User: The target is thiamine diphosphokinase from a Spirochaetota bacterium: MVLEVYKLKVLIYLNGNRRSSDFYLEEYKREYRKGDKVICANGGFDFAASIGIKPDVVVGDLDSKKVAISKGIKLIKYPAEKNFSDFELALEYSRRLNPDKIVVYGALGGRKDHEIINLIILAYANIPMVFVEKEIEVYNVRNSLTILDSKGKTCSLVSLSENTIIRNLEGFKYRMANELLNPSSRGLSNIITESTAKIDLEGRAVLFFLNK
The starting minibinder is: MRLEDGAAVTVRLPDGRTVRVRAERRDAAAVVEALKRALPGFSIRAIISSDGNIVRLTFWDADARR

Structure prediction before any mutation:
């Protein structure tokens, strides 16, 4: 029997900080596989275009004037809706595809109010998801996360709910077992010390993984 | 993706090649071990979610040094 690692992966482009254009082009070359879906929300289209990437789908309230979008790009128009962010629009469309994994670019580094909301949405997402920037990756921790071959890397585990319980935090310099982790500075700047690091929790948290 | 006994996996390398490997155990750690054996010129890092999905694989040339 042959199993593929992923049946469907979604790449989302948002309009956050897009410094280091070369990084994002090389990241796309490494991450993209034929059959993946590339989705832009509103200004995320400009981000993708700036690095030479053509999306499969653009979602949002784009005006026809902004849309020189035609050749093989699907436009999904949403009303100018005050209650939904760019990330929420992209995620809503993505969920309909039943992806195994979502990779998000441009979620960080823009307006700080959008950035914090994106992190909260990440923590509550039911799909394995990562925000990717040049020097940092941010993962949702649904129930557990296992990190292989990352000895010496700095990680920060940040709780986004008052009832997060860390069942196990092993393979790190600072360990936890069956401890309450409320939103606080506790969990920042931990260090992976073993070839296998594990996080098991009940609640809402994200893991910041520093690539330095 | 969830791994079963004898799981096979297909990976695209940064140089565009496609590699197919078969893991000896039905878990993502075994998949990573199989990849390491098949790709001795590369270092591999993995982050794995609770459902056994490999959320992120990072490859780099192990000979890239100094």
């Amino acid at each position: 029997m042959v199993l593929e690692v992923y049946k469907l992966k979604v790449l989302i482009y948002l309009n956050g900080n897009r410094r280091s254009s070369d990084f994002y082009l090389e990241e796309y070359k490494r991450e993209y596989r034929k059959g993946d879906k590339v989705i832009c929300a509103n200004g995320g289209f400009d981000f993708a275009a700036s690095i030479g990437i053509k999306p499969d789908v653009v979602v949002g309230d784009l005006d026809s004037k902004k849309v020189a979008i035609s050749k093989g790009i699907k436009l999904i128009k949403y009303p100018a809706e005050k209650n939904f962010s760019d990330f929420e629009l992209a995620l809503e469309y993505s969920r309909r595809l039943n992806p195994d994994k979502i990779v998000v670019y441009g979620a960080l580094g823009g307006r700080k109010d959008h950035e914090i909301i994106n992190l909260i949405i990440l923590a509550y997402a039911n799909i394995p998801m990562v925000f990717v920037e040049k020097e940092i990756e941010v993962y949702n921790v649904r129930n557990s996360l296992t990190i292989l071959d990352s000895k010496g890397k700095t990680c920060s585990l940040v709780s986004l709910s008052e009832n997060t319980i860390i069942r196990n935090l092993e393979g790190f310099k600072y360990r936890m077992a069956n401890e309450l982790l409320n939103p606080s500075s506790r969990g920042l700047s931990n260090i992976i010390t073993e070839s296998t690091a594990k996080i098991d929790l009940e609640g809402r948290a994200v893991l910041f993984f520093l690539n330095k | 993706m969830r791994l079963e006994d004898g799981a096979a996996v297909t990976v695209r390398l940064p140089d565009g090649r496609t590699v197919r490997v078969r893991a000896e155990r039905r878990d993502a750690a075994a998949v990573v071990e199989a990849l390491k054996r098949a790709l001795p010129g590369f270092s591999i890092r993995a982050i794995i979610s609770s459902d056994g999905n490999i959320v992120r694989l990072t490859f780099w040339d192990a000979d890239a040094r100094r």

Model: All structures and outcomes here are computed predictions of the binding interface, not measurements.

User: Does the binder mutation R56E favour or disfavour binding?

Model: It strongly disfavours predicted binding. Binder R56, on strand 4, forms salt bridges with target E27, E31 and E137 and packs against V132 and Y139. With glutamate, no reliable pose emerges, probably because a negative charge now faces an acidic cluster.

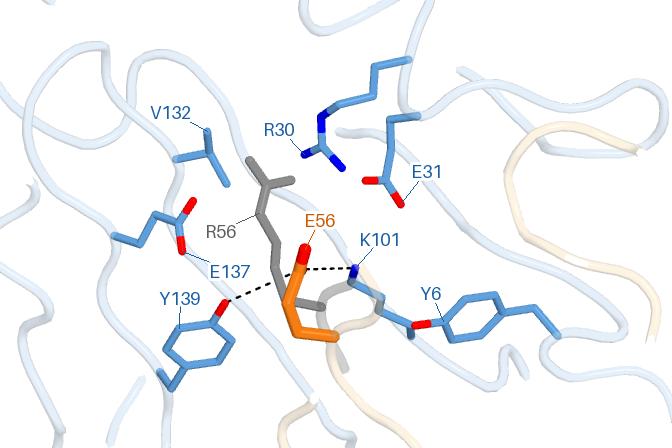
R56E, with the old side chain gray, the new one orange and target residues blue, including E31, E137 and Y139. These views use one predicted model apiece and draw its polar contacts as dashes; only those that persist from model to model count as bonds in the text.

User: R22N: good idea or bad idea?

Model: Neither; predicted binding holds steady. Neither residue keeps a consistent target contact from this strand 2 position, which may explain the tolerance. The starting design remains the running best.

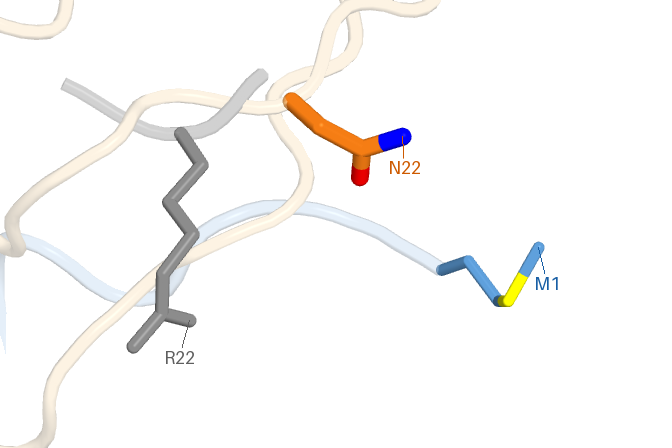
R22N, with target M1.

User: Does the N53V variant lose affinity?

Model: No, it gains predicted affinity and becomes the running best. In a binder loop, asparagine only grazes target V5 and D100, whereas valine packs against K101 and P128. A small nonpolar group plausibly suits the proline ring and lysine's hydrocarbon stem.

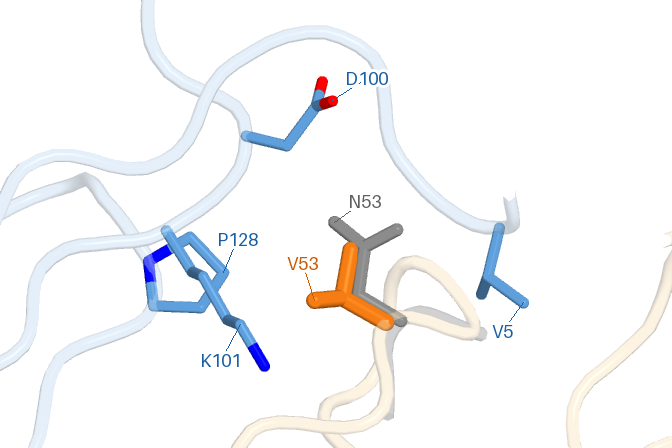
N53V, with target V5, D100, K101 and P128.

User: What does R45K+I47T do to binding?

Model: Nothing notable in the prediction, so neither strand 3 mutation is kept. Lysine loses arginine's contacts with target S150 and N211, but escapes the like-charged K153 and bonds to E137 and Y139. Threonine hydrogen-bonds to target Y139 but gives up isoleucine's packing against I147 and F209. The gains and losses may cancel.

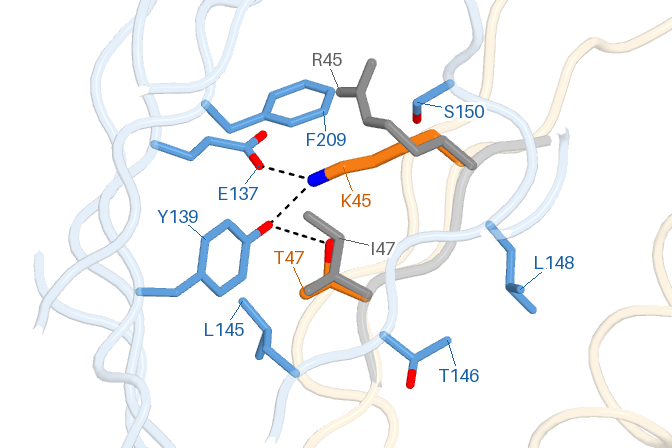
R45K+I47T, with target E137, Y139, L145 and F209.

User: Is R56E an improvement over the running best, which now carries N53V?

Model: No, it's a large predicted step backward. Arginine's salt bridges to target E27, E31 and E137 again give way to no dependable pose. The added loop packing apparently cannot offset the charge reversal.

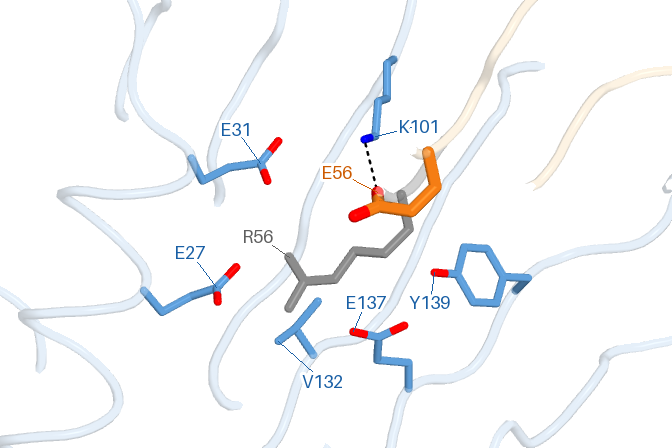
R56E, with target E27, E31 and E137.

User: Could I48K cost the binder some of its grip?

Model: Yes, the modelled grip loosens sharply. Binder I48, on strand 3, pairs its backbone with target T146 and packs against L148. The lysine variant has no convincing pose. Lysine could make the same backbone bond, so the likelier problem is a charge replacing hydrophobic packing.

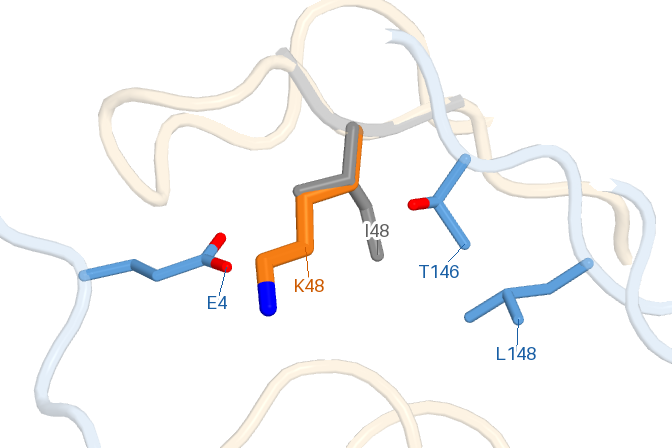
I48K, with target T146 and L148.

User: Comment on whether A46V favours or disfavours binding.

Model: It heavily disfavours computed binding. Binder A46, also on strand 3, both hydrogen-bonds to the backbone of target L148 and packs against that residue. Valine yields no trustworthy pose, suggesting there is too little room for a branched side chain.

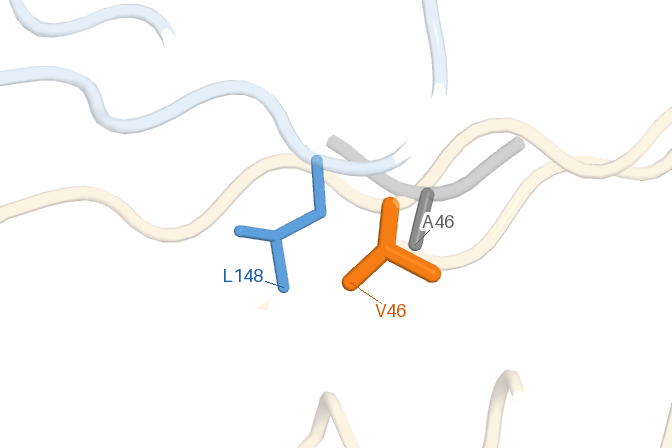
A46V, with target L148.

User: Is R56V a good idea or a bad one?

Model: A bad idea by the prediction: binding drops steeply. Valine packs against target V130 and Y139 but loses the salt bridges to E27, E31 and E137. Even without a repelling charge, losing the long, positive side chain appears costly.

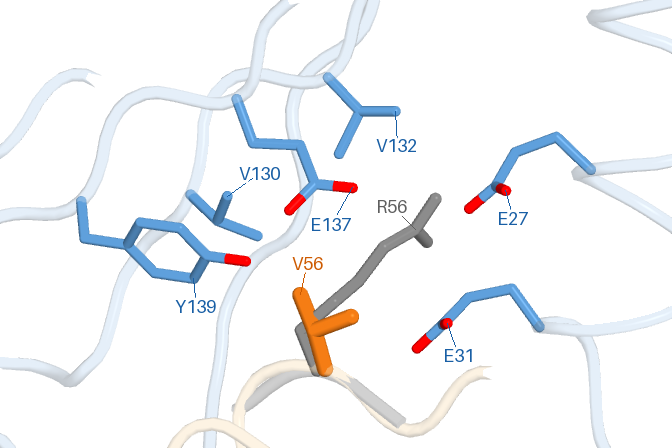
R56V, with target E27, E31, V130, E137 and Y139.

User: Does S49Y lose affinity for the target?

Model: Yes, much predicted affinity is lost. Serine on strand 3 rests against target P128. Tyrosine keeps that contact, reaches L145 and hydrogen-bonds to N140. However, binder S50 loses its backbone pairing with target S144, and binder V53 its packing on target K101. The bulky ring seems to push its neighbours off the target.

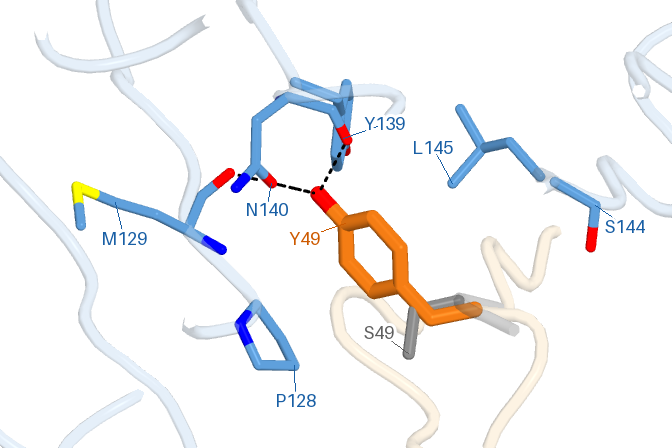
S49Y, with target P128, N140, S144 and L145.

User: What does R20N+I54M do?

Model: It weakens predicted binding. On binder strand 2, R20 has a salt bridge to target E4, while asparagine makes no lasting contact. At loop position 54, both residues hydrogen-bond through the backbone to target K101. The lost bridge is a plausible cause, but neither mutation is tested alone.

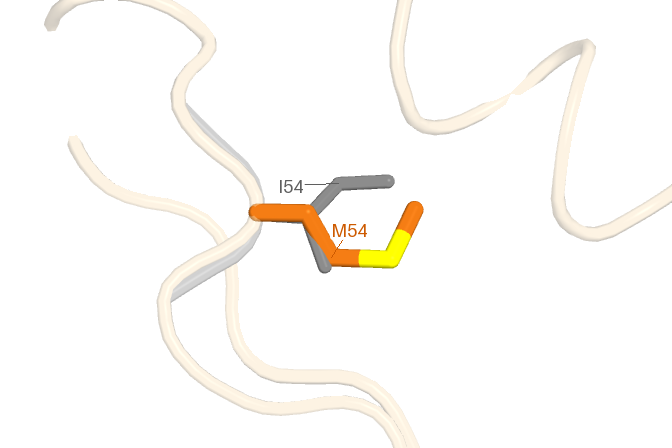
I54M, with no target residue close enough to be drawn.

User: Does V55I improve on the running best?

Model: No, it's predicted to be on par and is not kept. Isoleucine on strand 4 retains valine's packing against target V130 and Y139, adding P128 and a backbone hydrogen bond to K101. This patch seems to accept either hydrophobic residue.

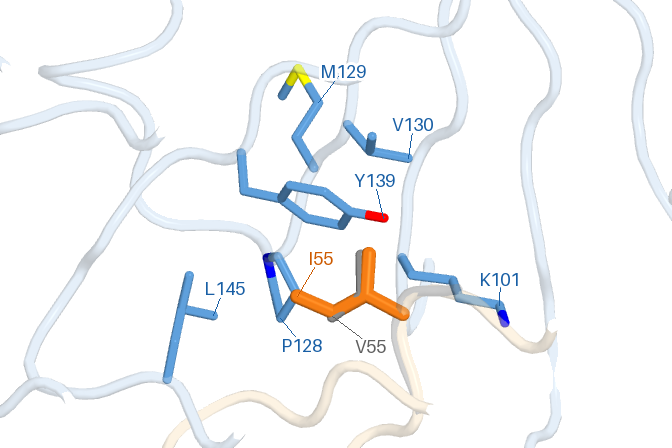
V55I, with target K101, P128, V130 and Y139.

User: Could A7V+I44L loosen the grip?

Model: No, the modelled grip tightens, and this becomes the running best. On strand 1, alanine brushes target V2, and valine also brushes L3 and V5. On strand 3, isoleucine lightly touches target L148 and D149, and leucine only D149. Binder A8 gains backbone pairing with target V5, but that also appears with V55I without benefit. These contacts don't clearly explain the gain or single out either mutation.

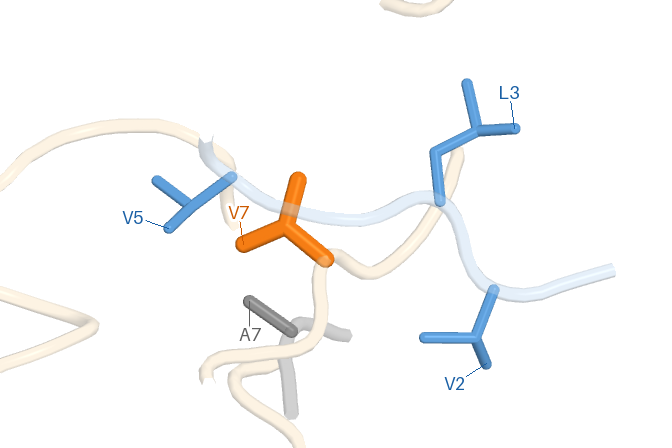
A7V, with target V2, L3 and V5.

User: Does G6P favour or disfavour binding?

Model: It favours predicted binding and joins the running best. Glycine in this binder loop pairs with the backbone of target L3, while proline only skims V2. Binder R22 loses contact with target V2, but binder A8 and T10 gain contacts with target E4, and binder R20 hydrogen-bonds to the target's V2 backbone. Proline may stiffen the loop, settling strand 1 against the target's N-terminal segment.

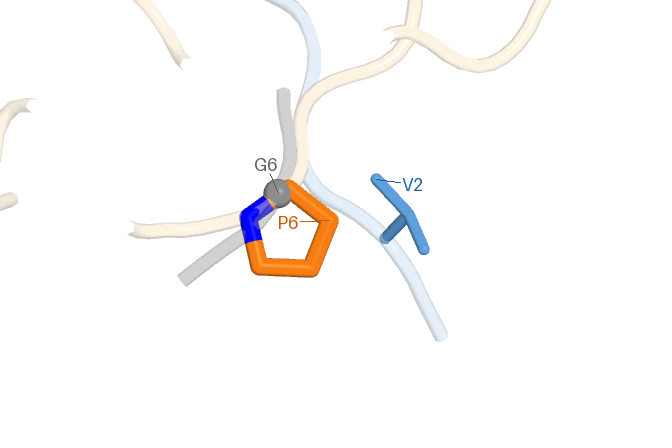
G6P, with target V2.

User: A8V+T58V: good idea or bad idea?

Model: Bad idea, as modelled; binding drops. On strand 1, V8 keeps alanine's backbone pairing with target L3 and V5 but packs against V2 instead of E4. Binder R20 loses its hydrogen bond to target V2, and binder R45 changes partners. Position 58, on strand 4, has no stable target contact before or after. This trial cannot separate the two mutations.

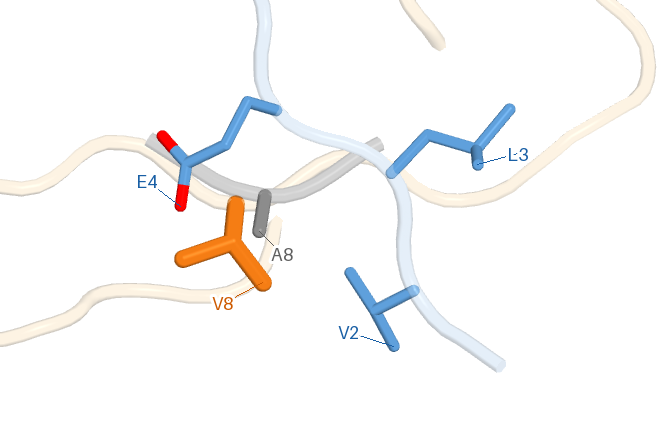
A8V, with target V2, L3 and E4.

User: Does T58V alone lose affinity?

Model: Yes, predicted affinity falls a long way, further than with the pair, so A8V need not be the cause there. Neither threonine nor valine steadily touches the target, yet binder V7 and A8 lose contacts with target V5 and E4. The effect looks indirect, and the contacts don't reveal how it arises.

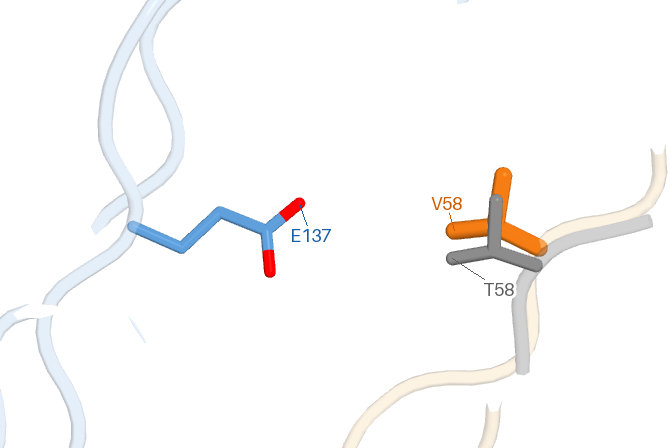
T58V, with target E137.

User: What does R56Q do to binding?

Model: It greatly weakens computed binding. Glutamine hydrogen-bonds to target E137 and packs against Y139, but cannot replace arginine's salt bridges. The pose shifts, and binder V7 and A8 lose contacts with target L3, E4 and V5. Polarity without positive charge seems insufficient.

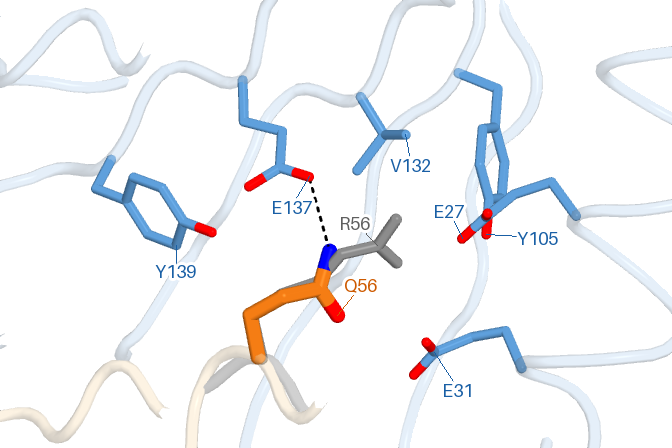
R56Q, with target E27, E31, E137 and Y139.

User: Which design is best overall?

Model: The one carrying G6P+A7V+I44L+N53V, which has a confidently modelled interface and is predicted to bind far better than the start: MRLEDPVAVTVRLPDGRTVRVRAERRDAAAVVEALKRALPGFSLRAIISSDGVIVRLTFWDADARR

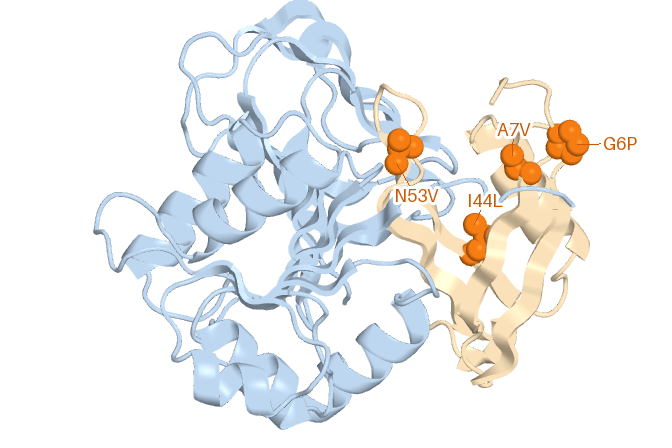
The final complex, with the target pale blue, the binder pale orange and side chains that differ from the start as orange spheres.

User: What does this target want from a binder?

Model: The predictions favour arginine at binder position 56, facing target E27, E31 and E137; glutamate, valine and glutamine all fare far worse.

They also favour backbone pairing of binder positions 46, 48 and 50 with target L148, T146 and S144. That stretch appears to need a small residue at 46, a hydrophobic one at 48 and a compact one at 49. Nearby, binder valine 53 suits target K101 and P128, while valine or isoleucine at 55 suits target V130 and Y139.

Along the target's N-terminal segment, binder A8 supplies backbone pairing, helped apparently by proline at 6. Binder V7 and L44 are favoured as a pair, and R20 is probably worth keeping for target E4.

The predictions argue against bulk at binder positions 46 and 49, lysine at 48, and swapping T58 for valine, even though it makes no steady target contact.